Side-chain replacements in a minibinder against cell division protein SepF

SepF target sequence: MFNKIFSKKKEEEPKIEEFTEVPQEEEGKKVNIMIEKLEGLVDTDPIIKKVKEGNIVLAHIKNLRENNMEELKQSIGKIRTYTANMKGDVVGVGDEWLVVAPPSVEIKRN

Starting binder sequence: SSLASDILEAINAILQNPGIPVEELKKFAYRLLKERGAEERRKELEKIIKKLEKDVKKAKSEDKRISKIMRFLPDVYKLIKEYQEEQAAKAQ

Backbone model:
Amino acid sequence: MFNKIFSKKKEEEPKIEEFTEVPQEEEGKKVNIMIEKLEGLVDTDPIIKKVKEGNIVLAHIKNLRENNMEELKQSIGKIRTYTANMKGDVVGVGDEWLVVAPPSVEIKRN
Amino acid sequence: SSLASDILEAINAILQNPGIPVEELKKFAYRLLKERGAEERRKELEKIIKKLEKDVKKAKSEDKRISKIMRFLPDVYKLIKEYQEEQAAKAQ
């Protein structure tokens, strides 16, 4: 089932001004967004590796969805398993994209 | 904050408000270009925005609209990232 991603008026409480001097950790961290095409099972290993390295991967799944739904299901299943093991997150966005995030970042869905 | 984190915030905004107007996405992109010192790439950004407007106008479902909006974000990220890398290479 495609994920109905929609904004809700924050359930996280808005009053966060009380923590105003929390240092941001910016030293030496290089988080990149990697844009990939997921066109078969062979593409899952590079995606998983990049997420393990701390990158956010935006995987375009349209071609695989249109050409081989069974292999798409297998590929997403594998990505989900490895990502869950590292406590990351995986979410579909629309009908063409998969967002794969390492544990260091949060995907906020409703 | 990093460029990647700004793009992630935009992804999260789309996830929380799938009906986000294209005008807000345009404002975000121009602001990001300015804040990252990449205004030299304004013409290239305008092409990306025109593609977004065209794709969204053609979208016949919410999922398709979100997919086209989602395509916009990596295009903007890549434009700015490539500019930053070019400037870093010149600075040595």
């Amino acid at each position: 089932m495609f994920n109905k991603i929609f904004s809700k008026k924050k359930e996280e409480e808005p009053k966060i001004e009380e923590f105003t001097e929390v240092p941001q950790e910016e030293e030496g961290k290089k988080v990149n967004i990697m844009i990939e095409k997921l066109e078969g099972l062979v593409d899952t290993d590079p995606i998983i590796k990049k997420v393990k390295e701390g990158n956010i991967v935006l995987a375009h799944i349209k071609n695989l969805r249109e050409n081989n739904m069974e292999e798409l299901k297998q590929s997403i299943g594998k990505i989900r398993t490895y990502t869950a093991n590292m406590k990351g997150d995986v979410v579909g966005v629309g009908d063409e994209w998969l967002v794969v995030a390492p544990p260091s970042v949060e995907i906020k869905r409703n | 904050s990093s460029l990647a984190s700004d793009i992630l915030e935009a992804i999260n905004a789309i996830l929380q408000n799938p009906g986000i107007p294209v005008e807000e996405l345009k404002k975000f992109a121009y602001r990001l270009l300015k804040e990252r010192g990449a205004e030299e790439r304004r013409k290239e950004l305008e092409k990306i925005i025109k593609k977004l407007e065209k794709d969204v106008k053609k979208a016949k479902s919410e999922d398709k609209r979100i997919s086209k909006i989602m395509r916009f974000l990596p295009d903007v990220y890549k434009l700015i990232k490539e500019y930053q890398e070019e400037q870093a290479a010149k600075a040595q």

All structures were computed, and the effects on binding were estimated from them without any experimental test.

1. The replacement K68→R left predicted affinity about level with that of the starting design, which remained the reference. In the binder's fourth helix, lysine had formed a salt bridge with target E96 while lying near the like-charged target K62. Arginine only grazed E96. In the shifted pose, binder R71 bridged to E96 in place of binder K64, which may have compensated.

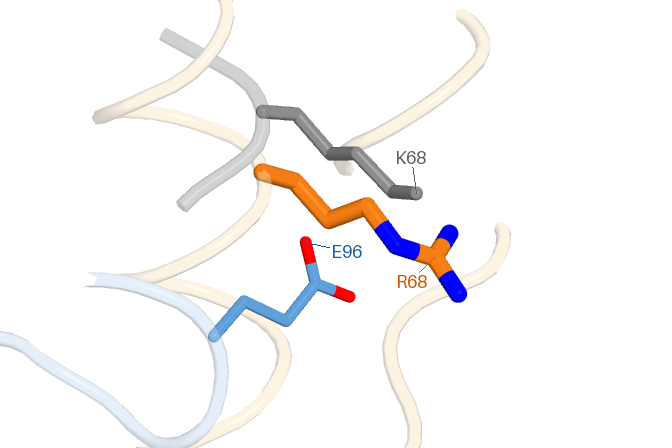
K68→R beside target E96, with the old side chain gray, the new one orange and the target blue. The close-ups each come from a single predicted structure, whose polar contacts are dashed; the description keeps to bonds found in a majority of the models.

2. Predicted affinity held steady with E24→D, in the second helix. Glutamate had made no lasting contact with the target. The shorter aspartate kept the charge and met F2 near the target's N-terminus, to no evident benefit.

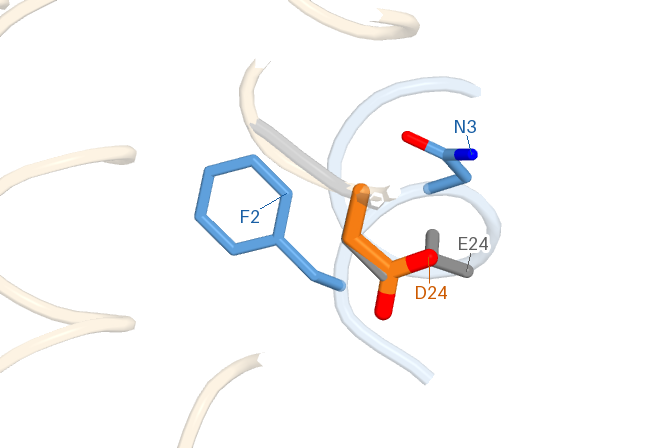
E24→D with target F2 and N3, the old binder superimposed on the new pose.

3. With D63→N, in the fourth helix, predicted affinity fell sharply. Aspartate had rested against target loop residues G94 and D95, whereas asparagine kept only D95. The pose moved, separating binder I11 from target L58 and breaking the salt bridge from binder K64 to target E96. The two side chains are similar in size, so charge or hydrogen bonding may have mattered to how the helix sat.

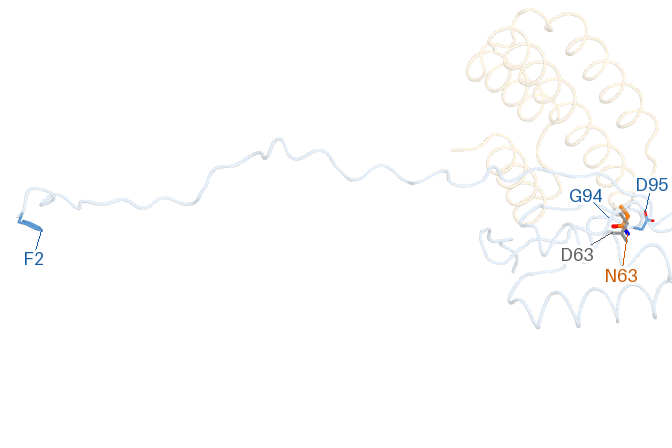
D63→N with target F2, G94 and D95.

4. Q16→W, in the first helix, caused a large predicted loss. Glutamine had only brushed target I5 and K108. Tryptophan lay along target K108, R109 and N110 and hydrogen-bonded to the K108 backbone, but the pose shifted and binder K68 lost its salt bridge to target E96. Accommodating the ring may have cost more than its contacts repaid.

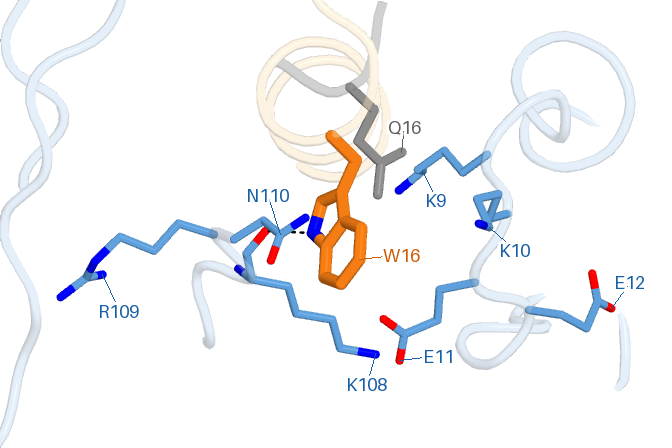
Q16→W with target K9 to E12 and K108 to N110.

5. The modelled interaction got weaker with P18→W. Neither residue in this binder loop steadily touched the target. As the pose changed, the backbone of binder Q16 gained a hydrogen bond to target N110, and binder I66 left target G94. Proline's rigidity may have helped position the helices, though the contacts gave no clear explanation.

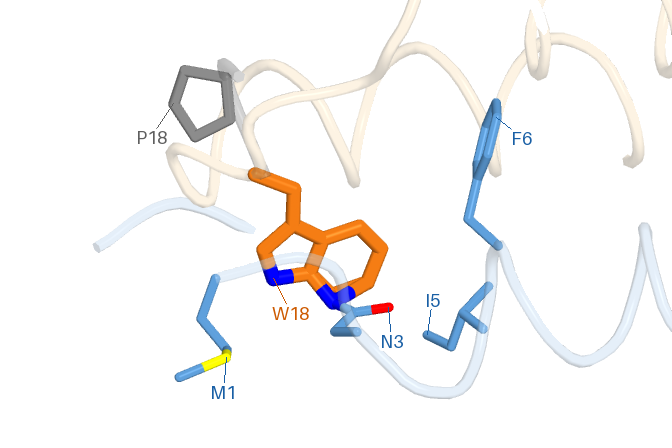
P18→W with target M1, N3, I5 and F6, the old binder superimposed on the new pose.

6. The modelled interface deteriorated severely with S67→Y, in the fourth helix. Serine had hydrogen-bonded to the backbone of target D95 and E96 and to the D95 side chain, while its own backbone bonded to target W97. The mutant could not be placed reliably on the target, suggesting that an aromatic ring did not fit this close polar network.

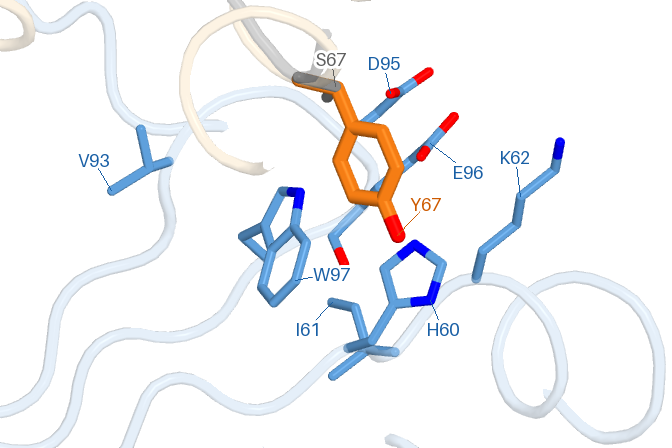
S67→Y overlaid on the reference pose, with target H60 to K62, V93 and D95 to W97.

7. Predicted affinity also decreased greatly with M70→Y, one helical turn along. Methionine had nestled among target strand residues L58, V93 and W97. No trustworthy pose emerged for tyrosine. This hydrophobic patch probably suited a flexible, nonpolar chain better than a rigid ring bearing a hydroxyl.

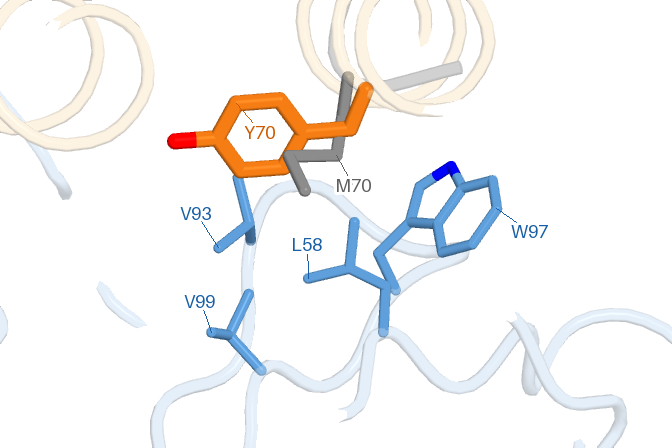
M70→Y overlaid on the reference pose, with target L58, V93, W97 and V99.

8. A4→Y, in the first helix, made the modelled interaction much weaker. Alanine had sat against target V31, N32 and I33. Tyrosine kept these and also reached target I56 and V105, but the binder moved, and its K64 and K68 lost their salt bridges to target E96. Bulk at one end of the interface apparently disturbed the other.

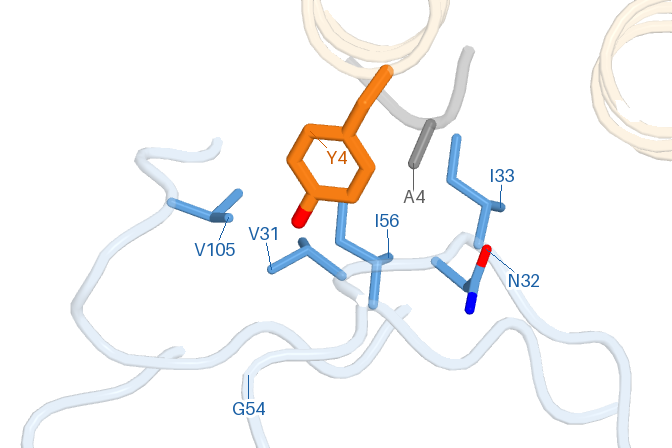
A4→Y among target V31, N32, I33, G54, I56 and V105.

9. Predicted affinity rose with S67→N, and this mutant became the reference. Asparagine preserved serine's hydrogen bonds and added bonding to the side chain of target E96. The pose adjusted, bringing binder Y77 against target N32 and taking binder K68 away from target K62 and E96. A compact amide plausibly extended the polar network where tyrosine had been too large.

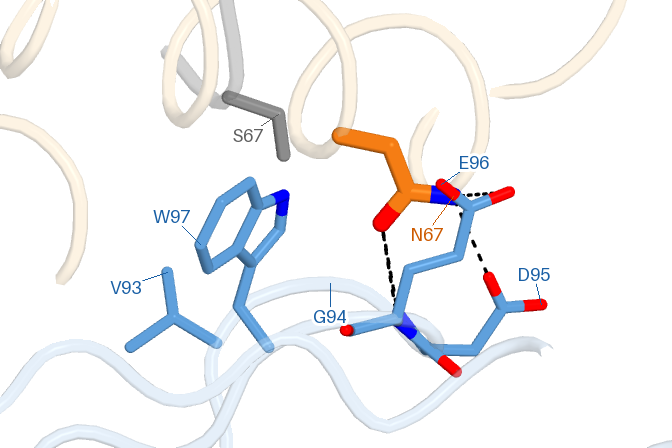
S67→N with target V93 to W97.

10. P74→A brought a further predicted gain and was carried forward with N67 in the new reference. Proline had touched target I35 and L58. Alanine touched only I35, and binder Y77 lost its packing against target N32, so the contacts did not account for the gain. Alanine may instead have favored a regular fourth helix, since proline lacks the backbone NH needed for helical hydrogen bonding.

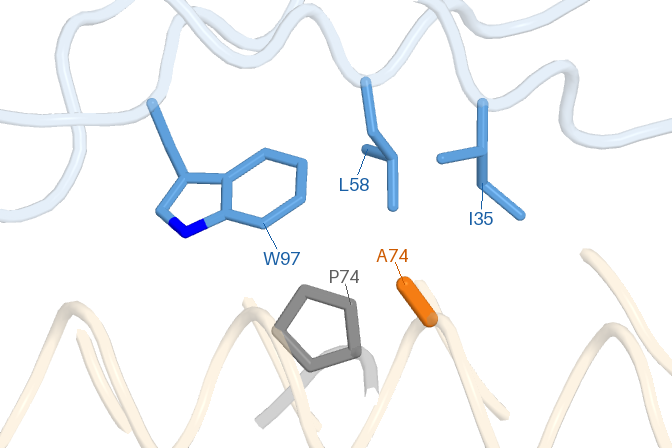
P74→A with target I35, L58 and W97.

11. With I66→F, predicted affinity fell far below that of the reference. Isoleucine, in the fourth helix, had fitted against target V93 and G94. Phenylalanine found no stable contact in the altered pose, which suggested that shape mattered here as well as hydrophobicity.

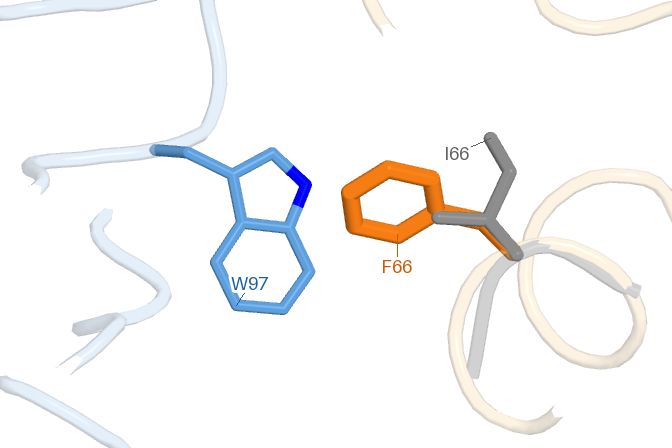
I66→F with target W97, the old binder superimposed on the new pose.

12. L25→A made little difference to the modelled interaction and was not kept. Neither side chain at this second-helix position engaged the target consistently, so trimming it removed nothing from the interface.

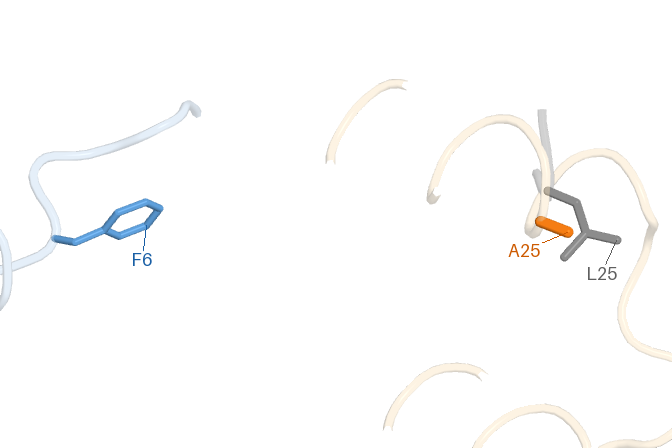
L25→A with target F6.

13. Reversing a fourth-helix charge with R71→E left predicted affinity essentially unchanged. Arginine had leaned on target W97, which glutamate scarcely reached. Elsewhere, binder A13 and I20 met target F2, and binder E24 met target F6. The positive charge appeared dispensable, but the reference kept arginine.

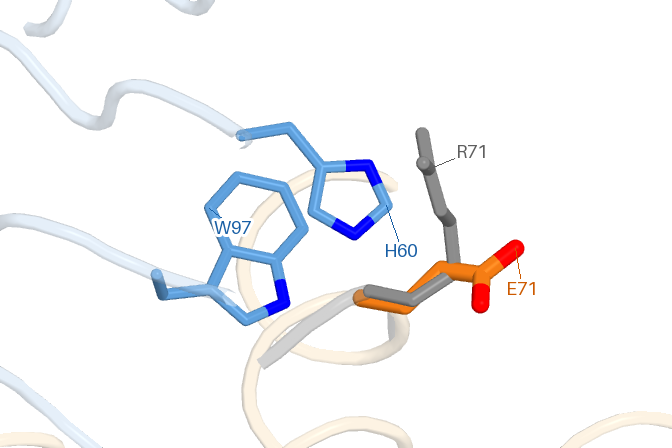
R71→E with target H60 and W97.

14. The reversion N67→S produced no clear predicted gain or loss, so asparagine stayed. Serine gave up the hydrogen bond to the side chain of target E96 but retained the rest of the network. With binder A74 present, either small polar residue served, so asparagine's earlier advantage may have depended on the surrounding sequence.

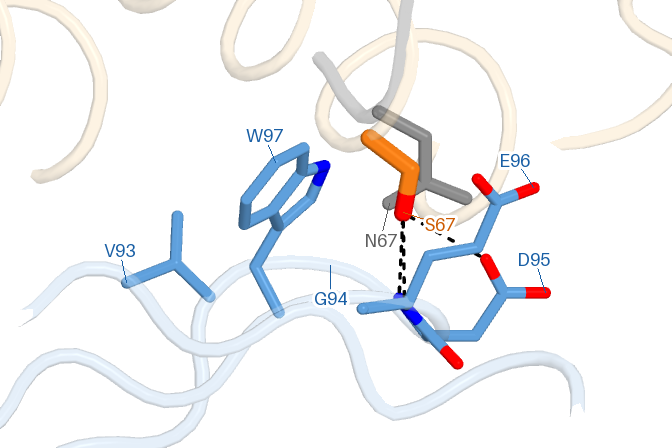
N67→S with target V93 to W97.

15. The modelled interaction was about as strong with Q16→E as in the reference, which was retained. Glancing contacts with target K108 and N110 gave way to an equally faint one with target M1, and binder E9 met target I5. Position 16 thus tolerated a charged residue of similar size, consistent with bulk having been tryptophan's problem.

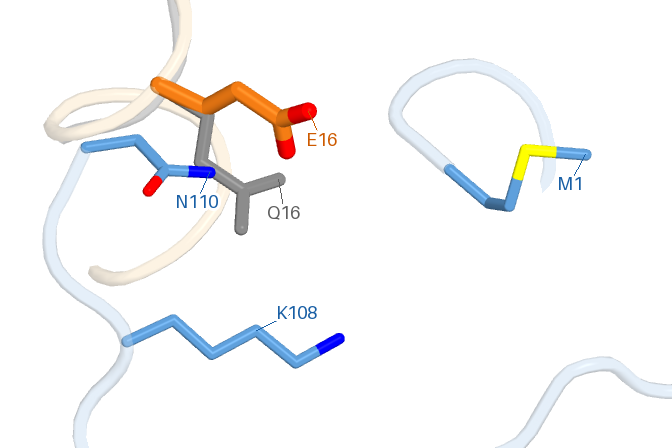
Q16→E with target M1, K108 and N110.

16. Predicted affinity hardly moved with R71→I, and the replacement was not adopted. Isoleucine lay against target W97 as arginine had, while binder I20 and E24 reached target F2 and E24 hydrogen-bonded to target N3. Once again, extra contacts near the target's N-terminus came with no net benefit.

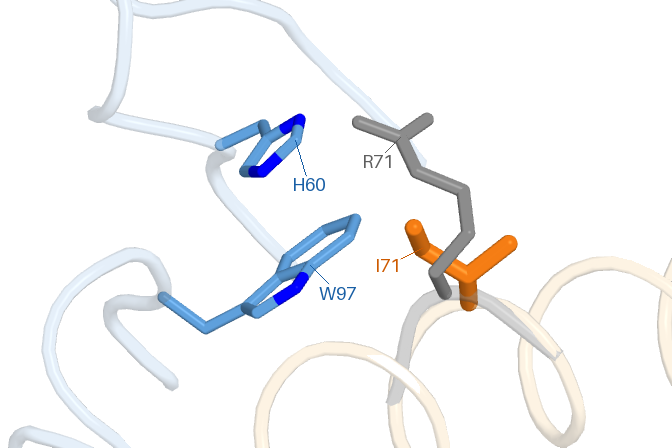
R71→I with target H60 and W97.

The best design overall combined S67→N and P74→A, and its predicted affinity was far above that of the starting binder.

Final binder sequence: SSLASDILEAINAILQNPGIPVEELKKFAYRLLKERGAEERRKELEKIIKKLEKDVKKAKSEDKRINKIMRFLADVYKLIKEYQEEQAAKAQ

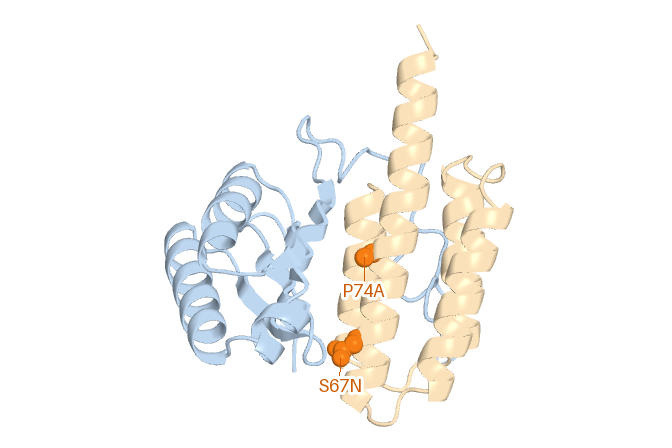
The final complex, with the target pale blue, the binder pale orange and the side chains from S67→N and P74→A as orange spheres.

For SepF, the predictions favored an interface carried by the binder's first and fourth helices. On the first, a small A4 fitted against target V31 to I33, and aliphatic I7, L8, I11 and L15 covered target I33, I56, L58, V91, V93 and V105. Binder N12 hydrogen-bonded to the backbone of target E106 and K108. Of these binder positions, only 4 was varied, so the others' roles rested on modelled contacts alone.

On the fourth helix, the predictions favored aspartate at 63, isoleucine at 66 and a small hydrogen-bonding residue at 67, all facing target V93 to W97. They also preferred flexible methionine at 70 on the hydrophobic patch, and alanine over proline at 74 beside target I35. Binder K64 paired with target E96, while binder Y77, K78 and K81 met target I33, I35 and N32 respectively, though none of these binder residues was varied.

Binder positions 24, 25, 68 and 71 tolerated the replacements tried, as 16 did glutamate. The changes to avoid, by these predictions, were asparagine at 63 and aromatic rings at 4, 16, 18, 66, 67 or 70, even where a ring added contacts.